# Editing a minibinder against an energy transducer TonB family protein

Target, an energy transducer TonB family protein from Pseudomonadota: MGRYVGLLRPMIQQNLHVPAALRAMGLSGKATVEFEISPTGQLLWAKIIQPSPLSAVNRAALAAVKDGGFPPFLKKMPQRNTVFQIDVEVGAGSS

Starting minibinder: MSAEEILRRLRRYARAMARLRAEHPDEFEEEFRQIMEVLAKAEEFLRRGISDEELAELLPEIFDWEEFSAVIERLLRKYGVEPE

Predicted starting complex, target first:
Amino acid sequence: MGRYVGLLRPMIQQNLHVPAALRAMGLSGKATVEFEISPTGQLLWAKIIQPSPLSAVNRAALAAVKDGGFPPFLKKMPQRNTVFQIDVEVGAGSS
Amino acid sequence: MSAEEILRRLRRYARAMARLRAEHPDEFEEEFRQIMEVLAKAEEFLRRGISDEELAELLPEIFDWEEFSAVIERLLRKYGVEPE
Repeated sequence: MGRYVGLLRPMIQQNLHVPAALRAMGLSGKATVEFEISPTGQLLWAKIIQPSPLSAVNRAALAAVKDGGFPPFLKKMPQRNTVFQIDVEVGAGSS
Repeated sequence: MSAEEILRRLRRYARAMARLRAEHPDEFEEEFRQIMEVLAKAEEFLRRGISDEELAELLPEIFDWEEFSAVIERLLRKYGVEPE
């Protein structure tokens, strides 16, 4: 479980597109996204469970998760739909 | 809405968050940091000659007022604090 989450975080950060307005003002924020993935790596749903006050952060964080091409579960993991929570950092210093 | 009005309302919430932060250290640091950073950057932009009209176009791209106020008011209600 922890090893798989460790794969998810960099993939989500790689998919992240920092909104131009956040870059222009040098702003950053963080949101927590909850999402469910099937054993084949298919995203079933995603939602913000701990929002940033900045809606641009929330939109970017959610889009990064929705744009994910997640890997299949590891063989040692239970092979059933599973819910994850990841903190996503969005902003001018997040590359 | 004008940038001046947006910032005036944001300052109200920032003051409420500051009171909450003083009573509950470290519980709201990320939210408070983000709000204070918006205020600081917006004021810096105005000092550097960005017009109120230009800033009023930029700020809504960063936060939607209804979403923003809902997030902040939920936090304030959790601890019984009202915006000043």

All structures and all changes in binding described here come from computation, and none has been checked by measurement.

## Round 1: E31Y + V38L

With E31Y + V38L, both in binder helix 2, predicted affinity is higher. E31 touches only target P53, whereas Y31 also reaches S52, and an aromatic ring plausibly suits this proline-rich loop better than a carboxylate does. L38 keeps the contact of V38 with target L54 but leaves L27. Nearby, binder Q34 gains a hydrogen bond to the target K30 backbone, while binder R33 loses one to the S28 backbone. Neither edit can be credited separately, and both enter the parent sequence.

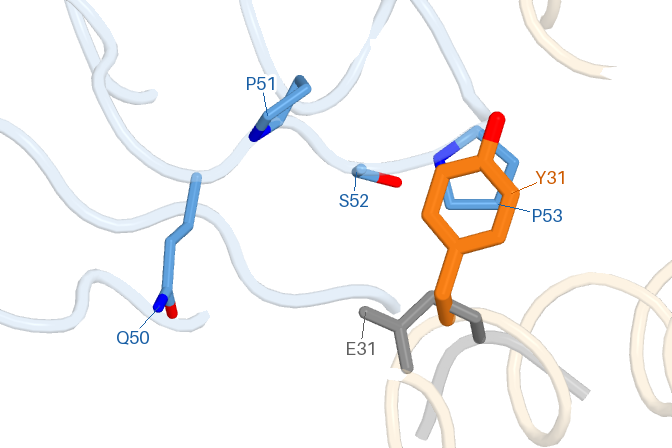
E31Y beside target Q50, P51, S52 and P53, with the old side chain in gray, the new one in orange and target residues in blue. Each close-up shows one of several predicted models, with close polar atoms joined by dashes; the text follows the consensus of the predictions, so the two can differ.

## Round 2: E37Q + K41R + F63I

E37Q + K41R + F63I is predicted to stabilize the complex. In helix 2, Q37 still lies against target L27 and adds a hydrogen bond to the S28 backbone. R41 keeps the L27 contact of the lysine, packs against target M25 and bonds to its backbone. Amide and guanidinium groups are good donors for exposed carbonyls, which may explain the gain. Binder loop residue 63 only grazes target P53 and S55 before and after, and binder E67 gains a hydrogen bond to S55. All three edits are carried forward.

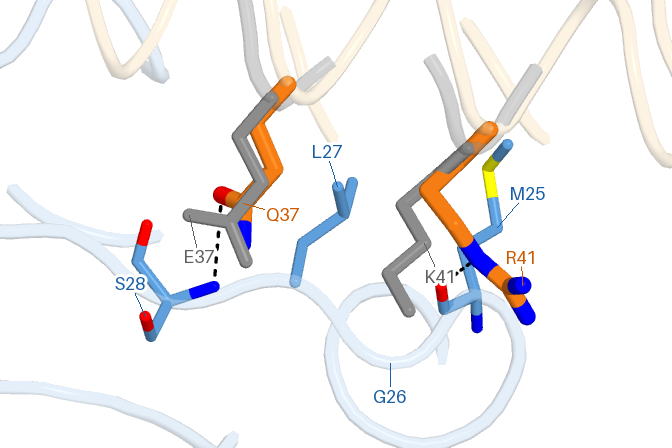
K41R and E37Q with target M25, G26, L27 and S28.

## Round 3: E30Y + I62F

The E30Y + I62F variant ranks far worse. In the parent sequence, binder E30 in helix 2 rests against target K30. I62 in helix 3 sits among target A21, L22, M25, L27 and L54, and its backbone bonds to those of S55 and A56. The variant cannot be placed reliably, so its contacts are unknown. A rigid ring may not fit the isoleucine's pocket, though losing an acid beside a lysine could also matter. Both edits are dropped.

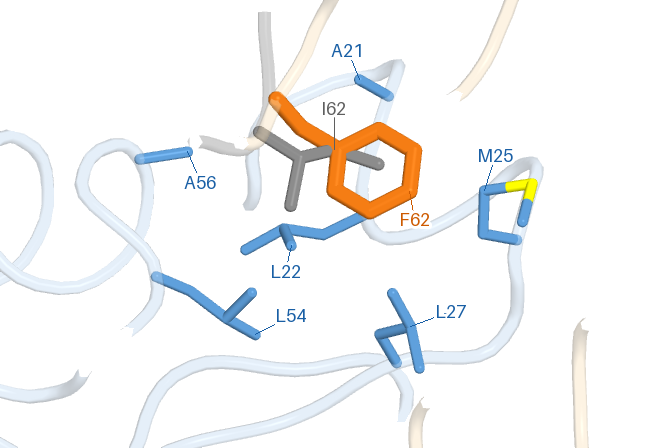
I62F among target A21, L22, M25, L27, L54 and A56.

## Round 4: I6V + S51P

I6V + S51P leaves predicted affinity essentially unchanged. Binder position 6 lies in helix 1 and position 51 in a loop, and neither touches the target consistently with either side chain, which probably explains the neutral result. The parent sequence stays as it is.

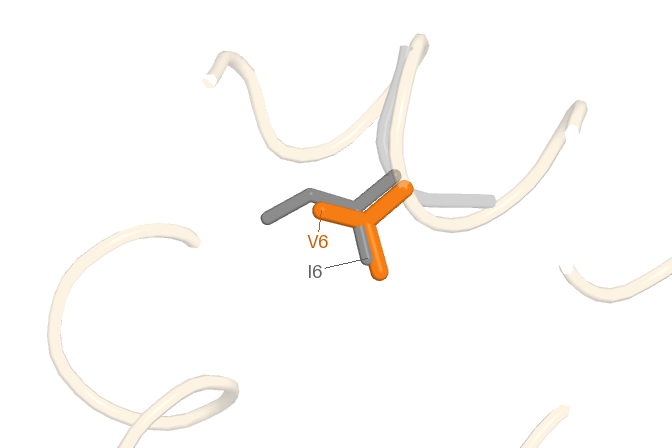
I6V, with no target residue near enough to be drawn.

## Round 5: Y31E + Q34V

Under Y31E + Q34V, the modelled interaction gets much weaker. Y31 of the parent sequence covers target P51, S52 and P53, but E31 reaches only P53. V34 touches target P53 and L54, yet its hydrocarbon side chain cannot reproduce the hydrogen bonds from Q34 to S52 and the K30 backbone. Binder I35 and L38 also lose their packing. New bonds from binder E30 and R33 to the target backbone apparently fail to compensate, and the edits are discarded.

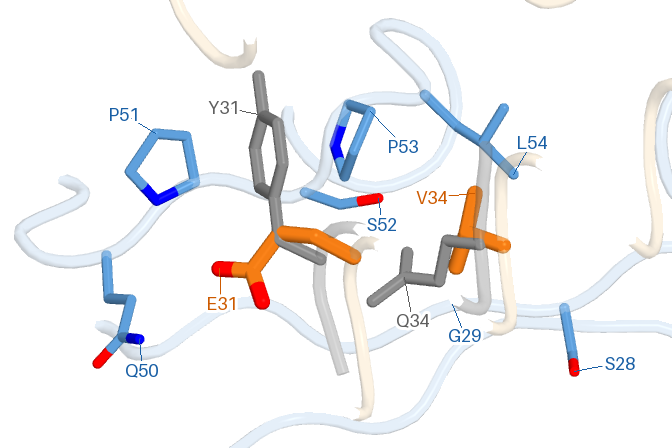
Q34V and Y31E near target S28, G29 and Q50 through L54.

## Round 6: I35S + F45Y

I35S + F45Y, both in helix 2, is expected to reduce affinity sharply. S35 still touches target P53, and Y45 keeps the M25 contact of the phenylalanine while adding a hydrogen bond to the target A24 backbone. The contacts alone therefore do not explain the loss. One possibility is that a small polar serine covers the proline poorly and supports the helix less well. Neither edit is kept.

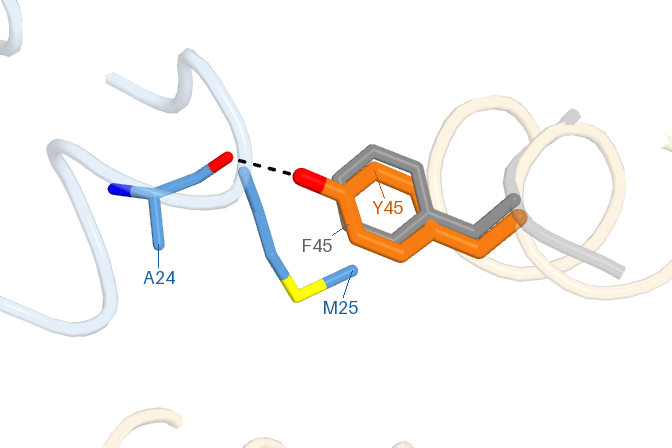
F45Y next to target A24 and M25.

## Round 7: I35V + F45R + V71I

Predicted affinity is lower for I35V + F45R + V71I. V35 stays on target P53, R45 stays on M25 and bonds to the A24 backbone, and I71 in helix 4 packs against P51, which the valine only brushes. Again, the contacts offer no clear cause. Valine's nonpolar character may explain why the loss is milder than with S35, but the accompanying edits differ. The parent sequence is retained.

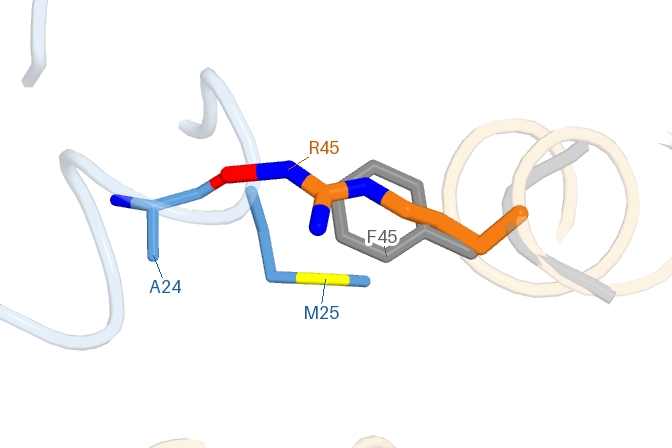
F45R next to target A24 and M25.

## Round 8: I62Y + E67H

I62Y + E67H is predicted to destabilize the complex severely. The edits replace the isoleucine in the target's hydrophobic pocket and the helix 4 glutamate that bonds to target S55, and no dependable binding geometry emerges. Together with round 3, this suggests that an aromatic ring is too bulky at binder position 62, although each case includes another edit. The variant is set aside.

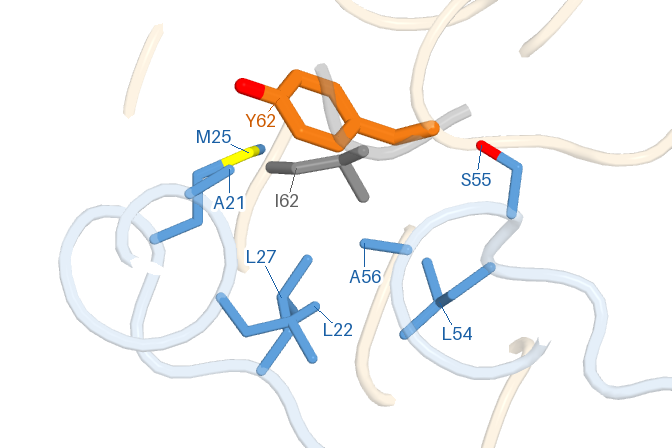
I62Y among target A21, L22, M25, L27, L54, S55 and A56.

## Round 9: Y31E + L38D

Y31E + L38D ranks far below the parent sequence. It puts acids in place of the ring on target P51 to P53 and the leucine on target L54, and the resulting complex is too uncertain to assign contacts. Burying a carboxylate against leucine is generally costly, so D38 may compound the loss of the tyrosine. Neither edit is adopted.

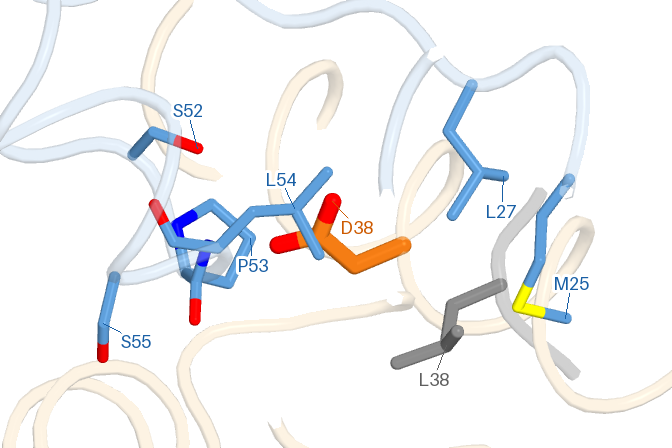
L38D, overlaid on the pose of the parent sequence, with target M25, L27 and S52 through S55.

## Round 10: F45E + I63R + D64S

The modelled interaction becomes far weaker with F45E + I63R + D64S. In the parent sequence, F45 covers target M25, I63 skims P53 and S55, and D64 bonds to S55 through its backbone. The variant has no trustworthy placement. A charge beside the methionine may be unfavorable, or the loop edits may disturb the backbone that meets target S55. All three are dropped.

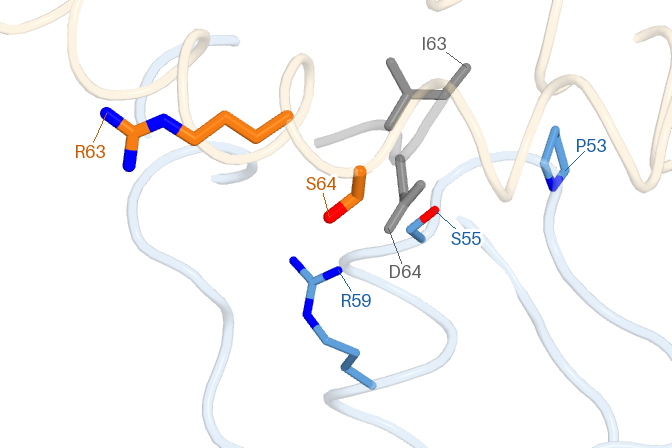
D64S and I63R, overlaid on the pose of the parent sequence, with target P53, S55 and R59.

## Round 11: Q34R + D64N + F68W

Q34R + D64N + F68W is expected to reduce affinity greatly. R34 bonds to target S28 in place of the glutamine's partners, K30 and S52, while binder Q37 loses its hold on L27 and S28. N64 preserves the backbone bond to target S55. W68 in helix 4 keeps the P53 packing of the phenylalanine and adds a bond to the P53 backbone. The new bonds may be a poor trade for those lost around Q34 and Q37. The parent sequence stands.

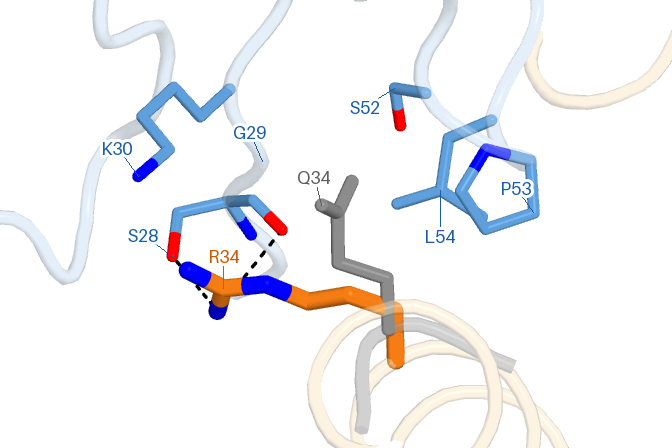
Q34R with target S28, G29, K30, S52, P53 and L54.

## Round 12: Y31E + Q37E

The pair Y31E + Q37E, which restores two starting residues, ranks worse. E31 gives up target P51 and S52. E37, lacking the amide donor, no longer bonds to the target S28 backbone and scarcely reaches L27. Binder Q34 also loses its bond to the K30 backbone. These losses seem to outweigh some added packing on target M25, L27 and L54, and the reversions are not kept.

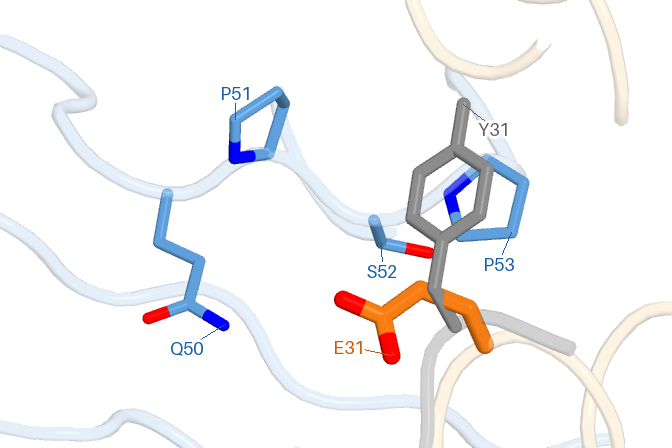
Y31E beside target Q50, P51, S52 and P53.

## Round 13: I35A + I63D

For I35A + I63D, predicted affinity is much lower. Alanine removes most of the side chain lying against target P53, and aspartate places a charge in the binder loop near P53 and S55. No reliable arrangement of the complex is found. The result agrees with a preference for a large nonpolar residue at binder position 35, but D63 could equally be responsible. Both edits are discarded.

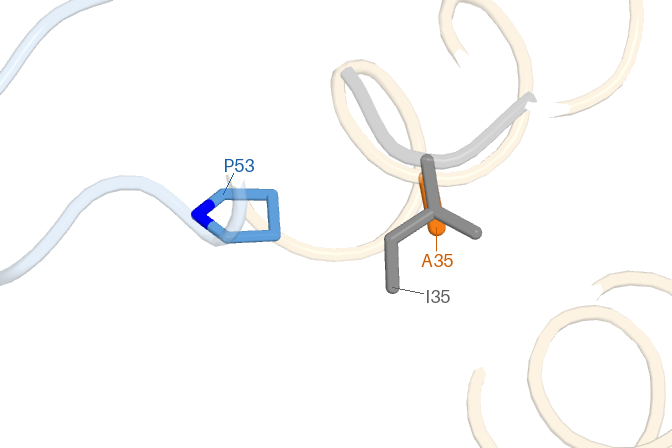
I35A, overlaid on the pose of the parent sequence, with target P53.

## Round 14: Y31N + Q34V + F45Q

Y31N + Q34V + F45Q is predicted to destabilize the complex markedly. N31 reaches only target P53, and V34 again trades the glutamine's hydrogen bonds for nonpolar contact with L54. Q45 remains on target M25, as the phenylalanine does. Because neutral asparagine covers as little of the loop as glutamate, the ring at binder position 31 may matter more than the absence of charge. The parent sequence is unchanged.

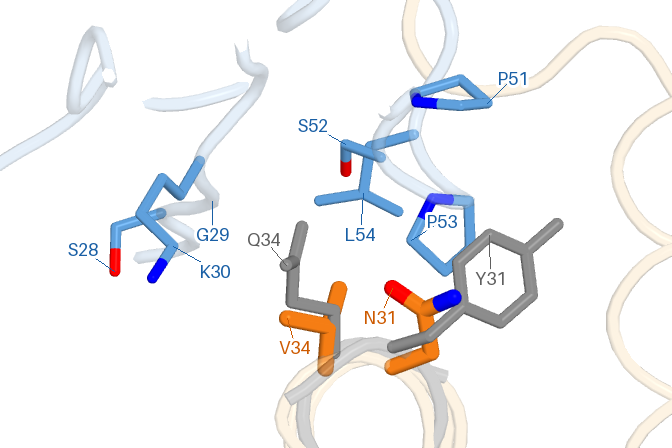
Q34V and Y31N near target S28, G29, K30 and P51 through L54.

## Round 15: Y31E + R41K

With Y31E + R41K, the design ranks far worse. E31 finds a hydrogen bond to target Q50 but loses P51 and S52. K41 still lies along target M25 and L27, without the arginine's bond to the M25 backbone. Round 12 shares Y31E and loses less, which suggests that R41 contributes more than Q37 in that background. Neither edit is carried forward.

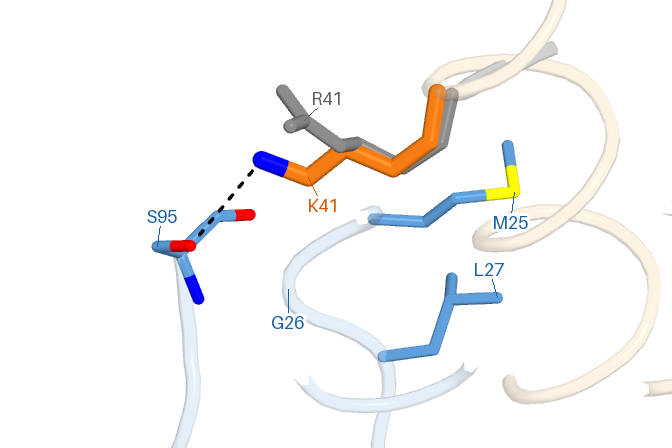
R41K beside target M25, G26 and L27.

## Round 16: Q34F + Q37E

Q34F + Q37E makes the modelled interaction much weaker. F34 packs against target G29, P53 and L54 but cannot bond to K30 or S52, and E37 keeps L27 while losing the S28 bond. Binder Y31, I35 and L38 each lose packing on the target loop, perhaps because the new ring crowds them. The edits are dropped.

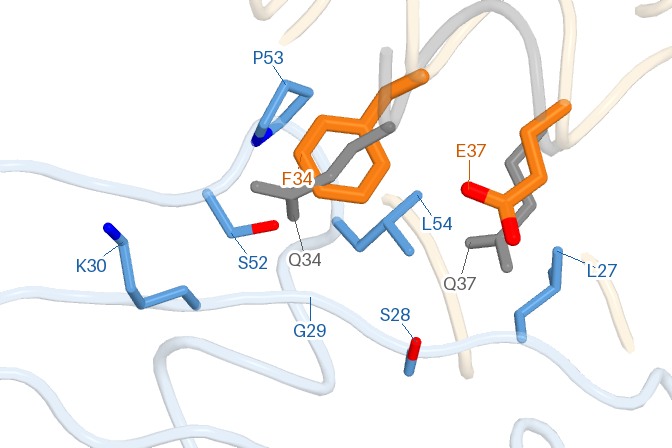
Q34F and Q37E with target L27 through K30 and S52 through L54.

## Final design

The best design comes from round 2 and carries E31Y + E37Q + V38L + K41R + F63I. It ranks far better than the start, and its interface is predicted with confidence.

Final sequence: MSAEEILRRLRRYARAMARLRAEHPDEFEEYFRQIMQLLARAEEFLRRGISDEELAELLPEIIDWEEFSAVIERLLRKYGVEPE

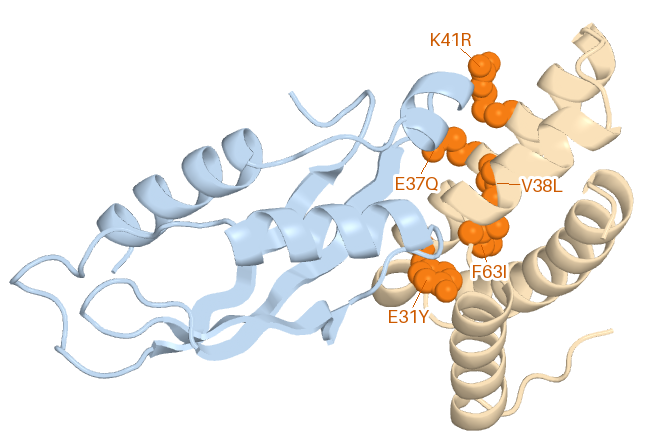
The whole final complex, with the target in pale blue, the binder in pale orange and side chains that differ from the start as orange spheres.

## What the predictions favor

The predictions favor nonpolar cover for two neighboring parts of the target, although no edit is tested alone. Binder Y31, I35, L38 and F68 pack against the loop from P51 to L54, which appears to suit a ring at position 31 and large aliphatic side chains at 35 and 38. Around target M25, the favored binder residues are F45, L58 and especially I62, whose branched side chain fills the hydrophobic pocket.

Well-placed hydrogen bonds complete the modelled interface. Binder Q34 links target S52 with the K30 backbone, Q37 meets the S28 backbone, and R41 meets the M25 backbone. The binder backbone at positions 61, 62 and 64 engages target S55, A56 and R59, with binder E67 also bonding to S55.

The predictions argue against aromatic residues at binder position 62, smaller side chains at 31 and 35, and charges at 38 or 63. They also disfavor replacing Q34 or F45, even when the substitute brings a new hydrogen bond.